Side-chain edits to a minibinder against MsrB

The target is peptide methionine sulfoxide reductase MsrB.

Target sequence: MTQKTSKTDTQWREQLSPEAYRVTRKAGTEPPFTGKYYDHKASGLYRCICCGASLFSSDHKYDSGSGWPSYWQPVDEQAVTEHTDRSLMMKRVEVRCASCDAHLGHVFNDGPHPTGLRYCINSAALDFEPSGAKSPDPDHRG

Starting binder: QEAERRRRRRRARRRVRRALYDLAFWLDWLKQQEHDARFRPRRRIYRYLYRRFMRRYFRLRRLLRRLQ

Computed backbone of the complex, before any changes:
Amino acid sequence: MTQKTSKTDTQWREQLSPEAYRVTRKAGTEPPFTGKYYDHKASGLYRCICCGASLFSSDHKYDSGSGWPSYWQPVDEQAVTEHTDRSLMMKRVEVRCASCDAHLGHVFNDGPHPTGLRYCINSAALDFEPSGAKSPDPDHRG
Amino acid sequence: QEAERRRRRRRARRRVRRALYDLAFWLDWLKQQEHDARFRPRRRIYRYLYRRFMRRYFRLRRLLRRLQ
Repeated sequence: MTQKTSKTDTQWREQLSPEAYRVTRKAGTEPPFTGKYYDHKASGLYRCICCGASLFSSDHKYDSGSGWPSYWQPVDEQAVTEHTDRSLMMKRVEVRCASCDAHLGHVFNDGPHPTGLRYCINSAALDFEPSGAKSPDPDHRG
Repeated sequence: QEAERRRRRRRARRRVRRALYDLAFWLDWLKQQEHDARFRPRRRIYRYLYRRFMRRYFRLRRLLRRLQ
């Protein structure tokens, strides 16, 4: 179990843009094809907009053809948590940031090799950190 | 022949299930817009769109059952 970032709802509201707050703290959904990252292809790391935890890598991002950014896995198994969601008379699996419980989106089993998974994530929950120029895989985050 | 028919059915099920997943995100968003609308005419537009998308959702659900 990872450590949780603890802030009050008021603190989150003051820190986040209204859209980021609505998505991450009130489990909102961004409109399809409007977010910053659904067609974003740059190399780098997608961090939680709330707490800065590493969530997804460009190495795992793929073009699903949906209106939301898609990843076939998180950076590691402990980056996110999964929660059953039975809305719409369909079982879905909600994905949250393991560190601060930010709502991120859902994961589905219609993704590509190797995992077969599609993490369908709201851009408003993510903050992209580009890779350094031609940086292979060093610990450049510090 | 029978194996090929099973493969085609599996592909069709995957496509329909994917459409249902994406439609669920649309429905989530539309419901929020209906809830957040301050004015009755705007709320009614989102309610109308939600109902249209729900009809499509149920049509795809029926198709998925037929492809089982």

Every structure and change in binding described here is computed, and none has been confirmed by measurement.

Step 1. The variant with isoleucine in place of Ala24 and asparagine in place of Tyr57 is predicted to bind less strongly than the template, meaning the best design so far, here the starting one. Ala24, on the binder's first helix, sits against target Arg92. Tyr57, on the second, lies against target Leu88 and Met90 and hydrogen-bonds to the Leu88 backbone. The variant has no reliable pose, and the two edits cannot be judged separately.

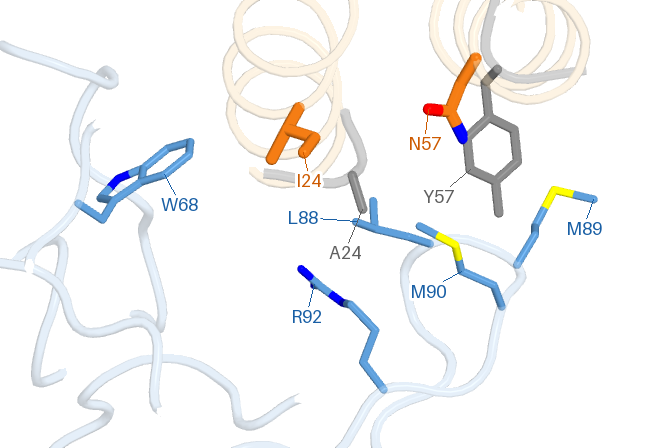
Isoleucine in place of Ala24 and asparagine in place of Tyr57 near target Leu88, Met90 and Arg92, with old side chains gray, new ones orange and target residues blue. In every panel, a dashed line is a polar contact in that particular model; the text follows the consensus of the predictions, so the two can differ.

Step 2. Aspartate in place of Tyr21 yields a binder expected to grip less firmly than the template. The tyrosine, on the first helix, touches target Met90, Phe108 and Asp110 and hydrogen-bonds to Asn109. The variant cannot be placed with confidence, so this template may depend on the ring's broad contact.

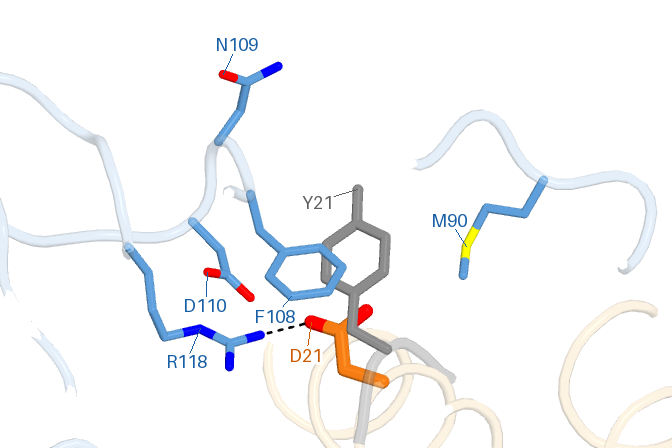
Aspartate in place of Tyr21, with target Met90, Phe108, Asn109 and Asp110.

Step 3. With glutamate in place of Arg18, the modelled binder seems to bind less strongly than the template. Arg18 hydrogen-bonds to the backbone of target Ser64 and lies against target Arg118, despite their shared positive charge. An acid might look the better partner for Arg118, but no convincing pose emerges.

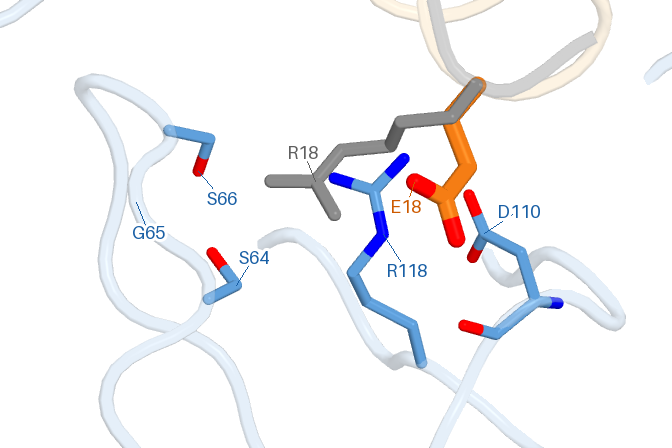
Glutamate in place of Arg18, laid onto the earlier design's pose beside target Ser64, Asp110 and Arg118.

Step 4. The variant with tyrosine in place of Arg18 probably binds less strongly than the template, by the prediction, and its pose is uncertain. Neither reversing nor removing the charge helps, which suggests that arginine's reach to the target's Ser64 backbone outweighs any repulsion.

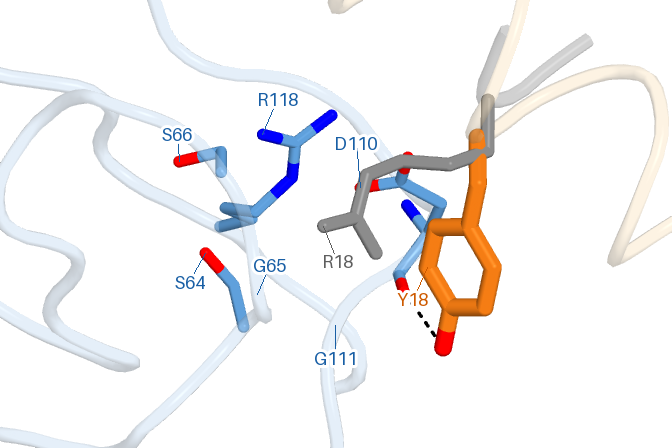
Tyrosine in place of Arg18, with target Ser64, Asp110 and Arg118.

Step 5. Aspartate in place of Ala24 gives a binder with a weaker predicted grip than the template. Alanine's neighbour, target Arg92, could in principle offer a salt bridge, but the variant finds no dependable pose. Perhaps the helix runs too close to the target here for a larger, charged group.

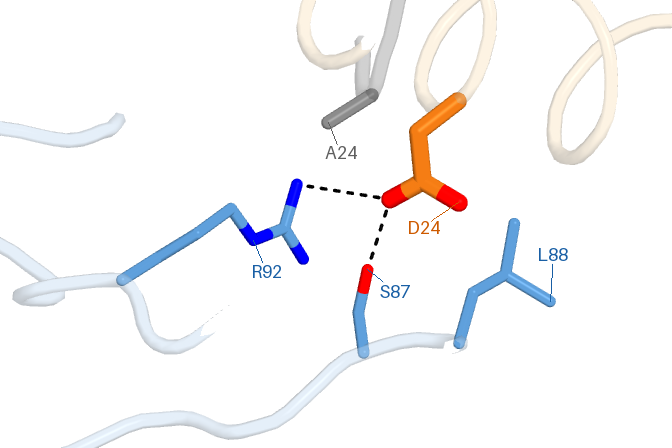
Aspartate in place of Ala24, with target Ser87, Leu88 and Arg92.

Step 6. With phenylalanine in place of Leu20 and histidine in place of Asp28, computed binding appears weaker than the template's. Leu20 rests on target Met90, and Asp28 forms a salt bridge with target Arg92. Losing that charge pair is a plausible cost, but without a trustworthy pose or separate variants, neither edit can be blamed.

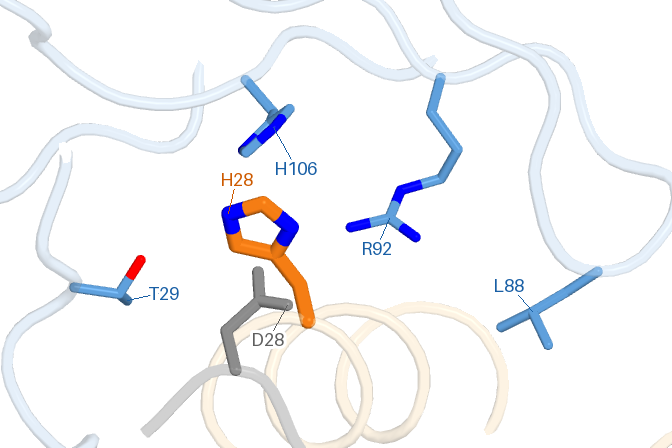
Histidine in place of Asp28, with target Thr29, Leu88, Arg92 and His106.

Step 7. The variant with tyrosine in place of Phe25 is predicted to bind about as strongly as the template, which stays unchanged. Both rings nestle among target Thr29, Trp68, His106, Phe108 and Cys120. The hydroxyl adds hydrogen bonds to His106 and to the backbones of His106 and Cys120, which may only repay the cost of taking it out of water.

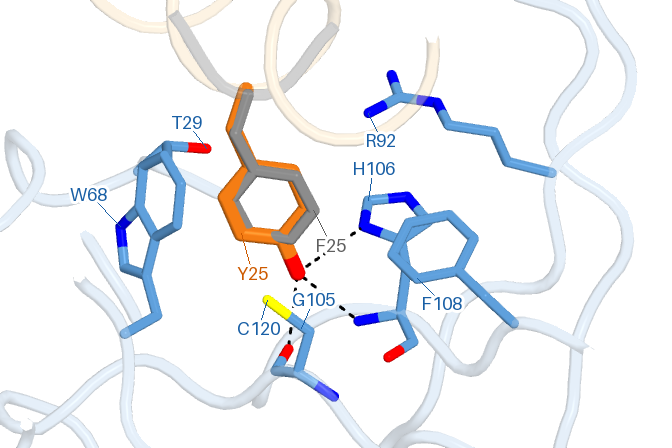
Tyrosine in place of Phe25, among target Trp68, His106, Phe108 and Cys120.

Step 8. Leucine in place of Phe25 yields a binder predicted to grip far more firmly, and it becomes the template. Leucine keeps the contacts with target Trp68, His106 and Phe108 while drawing back from Thr29 and Cys120. The contacts alone do not explain so large a gain. Possibly the smaller, more flexible side chain settles more easily between these aromatic walls.

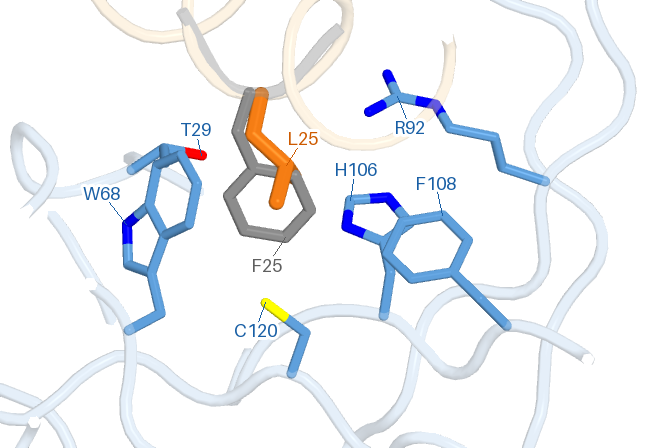
Leucine in place of Phe25, among target Thr29, Trp68, His106, Phe108 and Cys120.

Step 9. With leucine in place of Tyr21 and glutamate in place of Arg61, the modelled binder seems to bind less strongly than the template. Leu21 retains only target Phe108, giving up Met90, Asn109 and Asp110. On the second helix, Glu61 loses arginine's packing and backbone hydrogen bond with target Met89. Either loss could matter, and a new hydrogen bond from binder Arg17 to target Asn109 apparently does not compensate.

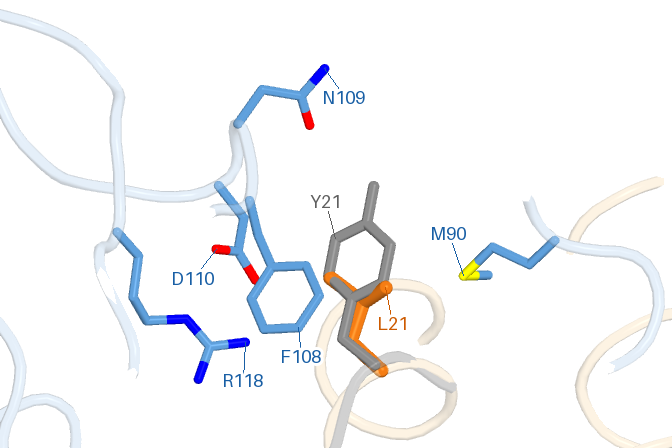
Leucine in place of Tyr21, with target Met90, Phe108, Asn109 and Asp110.

Step 10. The variant with glycine in place of Asp22 and isoleucine in place of Leu25 is expected to bind far less strongly than the template. Asp22 touches target Trp68 and pairs with Arg118, while Leu25 occupies the aromatic pocket. No reliable pose remains. Glycine removes the salt bridge and may loosen the helix, and isoleucine's branch near the backbone may fit poorly, but their shares are unknown.

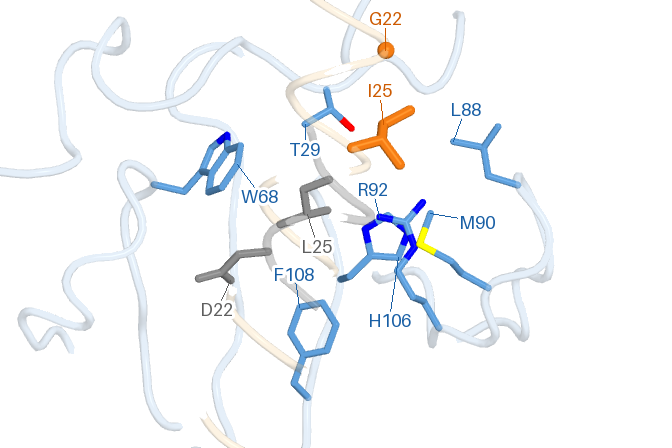
Glycine in place of Asp22 and isoleucine in place of Leu25, with target Trp68, His106 and Phe108.

Step 11. Lysine in place of Ala24 yields a binder whose computed grip is far weaker than the template's. A long, positive side chain replaces the methyl group facing target Arg92, and the pose becomes uncertain. Since aspartate also fares badly here, crowding is a likely common cause, perhaps compounded now by repulsion.

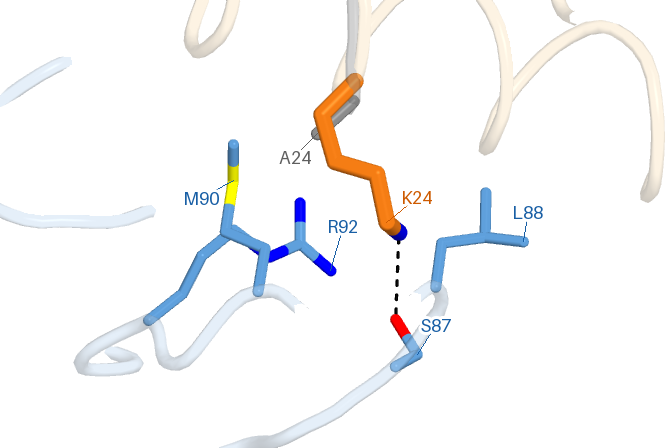
Lysine in place of Ala24, with target Leu88, Met90 and Arg92.

Step 12. With valine in place of Leu25, binding appears weaker than the template's in the prediction. Valine touches target Trp68 and Phe108 but no longer His106. Elsewhere, binder Trp29 gains target Thr29, and binder Gln32 loses target Arg22. Smaller is not simply better, as valine seems too short to fill the pocket.

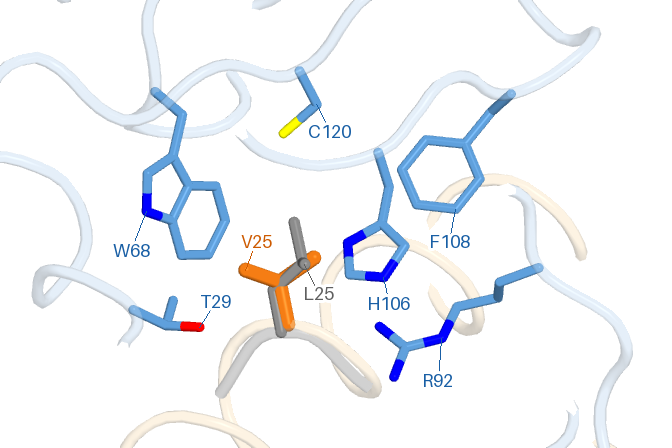
Valine in place of Leu25, among target Trp68, His106 and Phe108.

Step 13. The variant with aspartate in place of Tyr21 and lysine in place of Arg42 is predicted to bind more strongly, and both edits enter the template. Asp21 keeps only the packing with target Phe108 and sits near the like-charged Asp110. Position 42, on the second helix, has no lasting target contact before or after. Binder Arg17 now reaches target Met90 and hydrogen-bonds to the Lys91 backbone, which may offset the lost ring. The same aspartate is unfavorable in step 2, so context seems to matter, whether through Leu25, Lys42 or both.

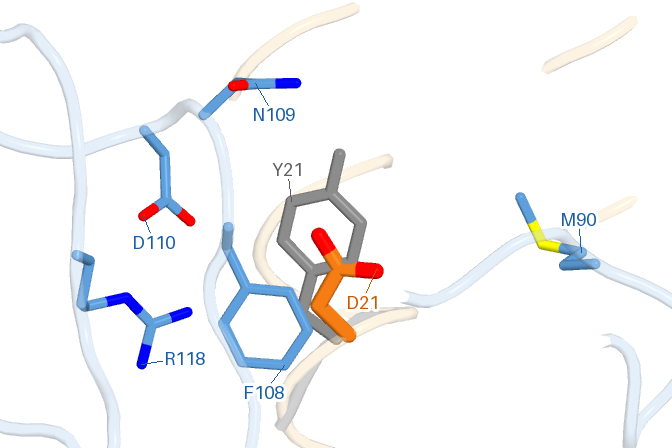
Aspartate in place of Tyr21, with target Met90, Phe108 and Asp110.

Step 14. Phenylalanine in place of Arg18 gives a binder expected to hold less firmly than the template. The ring lies against target Ser64, Ser66, Asp110 and Arg118 but cannot hydrogen-bond to the Ser64 backbone. Binder Trp26 and Trp29 gain contacts, while Arg17 and Leu20 let go of target Met90, and Arg17 also loses its bond to target Lys91. Again, arginine's hydrogen bond may be worth more than relief from repulsion.

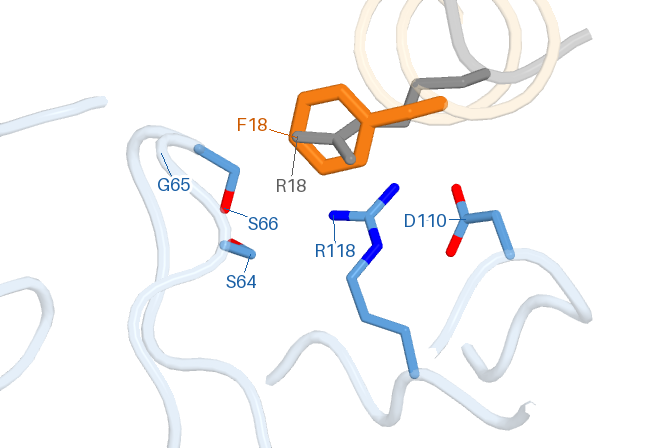
Phenylalanine in place of Arg18, with target Ser64, Ser66, Asp110 and Arg118.

Step 15. With valine in place of Trp26, the modelled binder seems to bind more strongly, and it becomes the template. Both side chains rest on target Pro32, so the bulky indole appears unnecessary. Binder Trp29 gains target Thr29, and an intermittent contact between binder Leu25 and target Cys120 drops out. The helix may seat more comfortably, though these small changes hardly establish why.

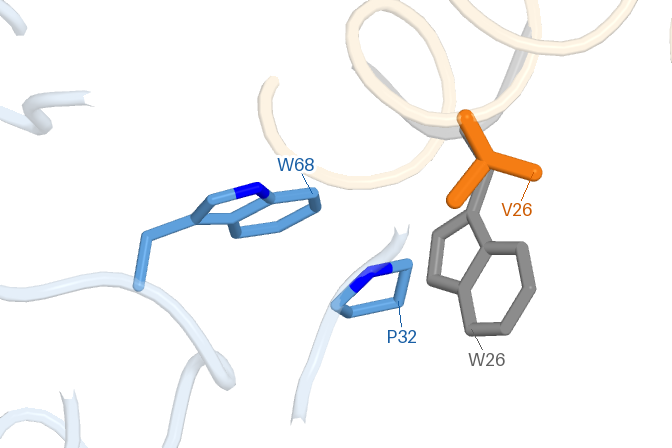
Valine in place of Trp26, with target Pro32 and Trp68.

Step 16. The variant with methionine in place of Arg17 and tryptophan in place of Leu25 is computed to bind far less strongly than the template. Met17 loses arginine's contact with target Met90. Trp25 keeps target Trp68, hydrogen-bonds to His106 and reaches Thr29, Gly105, Cys120, Ile121 and Asn122, but leaves Phe108. The binder shifts, and its Leu20, Trp29 and Tyr57 lose packing with target Met90, Thr29 and Leu88, respectively. The indole may lever it out of place, although neither edit is tested alone.

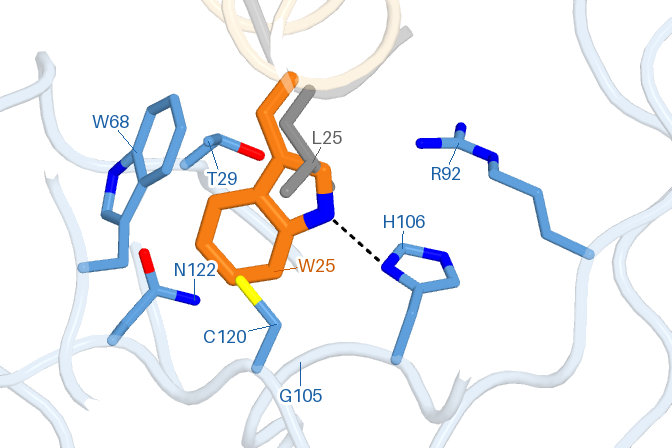
Tryptophan in place of Leu25, with target Thr29, Trp68, His106, Cys120 and Asn122.

Step 17. Phenylalanine in place of Asp22 yields a binder predicted to grip less firmly than the template. The salt bridge to target Arg118 gives way to packing against Pro32 and Trp68, while binder Arg18 leaves Arg118 and pairs with target Asp110. The original charge pair seems the more valuable, perhaps partly because it helps the two arginines sit together.

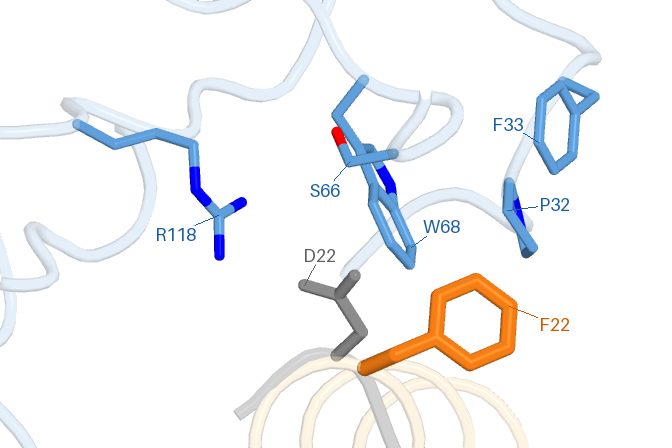
Phenylalanine in place of Asp22, with target Pro32, Trp68 and Arg118.

The best design is the template from step 15, which carries Asp21, Leu25, Val26 and Lys42 and is predicted to bind far more strongly than the start.

Final binder: QEAERRRRRRRARRRVRRALDDLALVLDWLKQQEHDARFRPKRRIYRYLYRRFMRRYFRLRRLLRRLQ

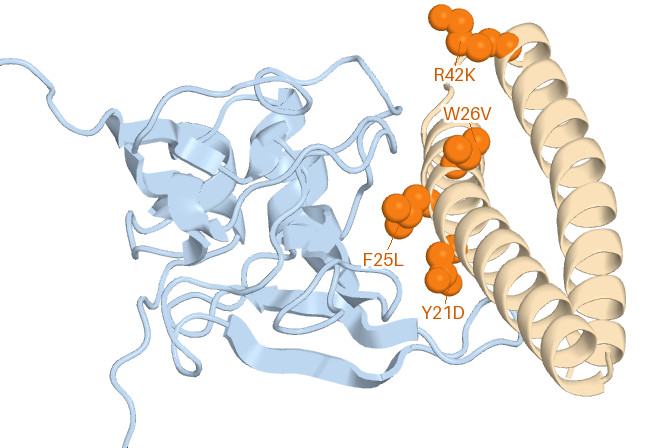
The final complex, with the target pale blue, the binder pale orange and the side chains that differ from the start as orange spheres.

The predictions favor a binder whose first helix puts a medium-sized aliphatic side chain at position 25, against target Trp68, His106 and Phe108. Leucine does better there than phenylalanine, tyrosine or valine, while isoleucine and tryptophan appear only in pairs of edits that fare very poorly. Around it, they favor arginine at 18 for the target's Ser64 backbone, aspartate at 22 for Arg118, a small alanine at 24 against Arg92, and valine over tryptophan at 26 against Pro32. Aspartate at 21 is supported only alongside binder Leu25 and Lys42.

The modelled interface also retains the salt bridge from binder Asp28 to target Arg92, and binder Trp29 lies along target Thr29 to Pro31. The target's hydrophobic Leu88 to Met90 loop is covered by binder Arg17, Leu20 and Leu27 and, from the second helix, Met54, Tyr57, Phe58 and Arg61, though none of these positions is tested alone. The predictions argue against larger, charged residues at 24, removing the acid at 22, and replacing Arg18 merely because a like charge sits nearby.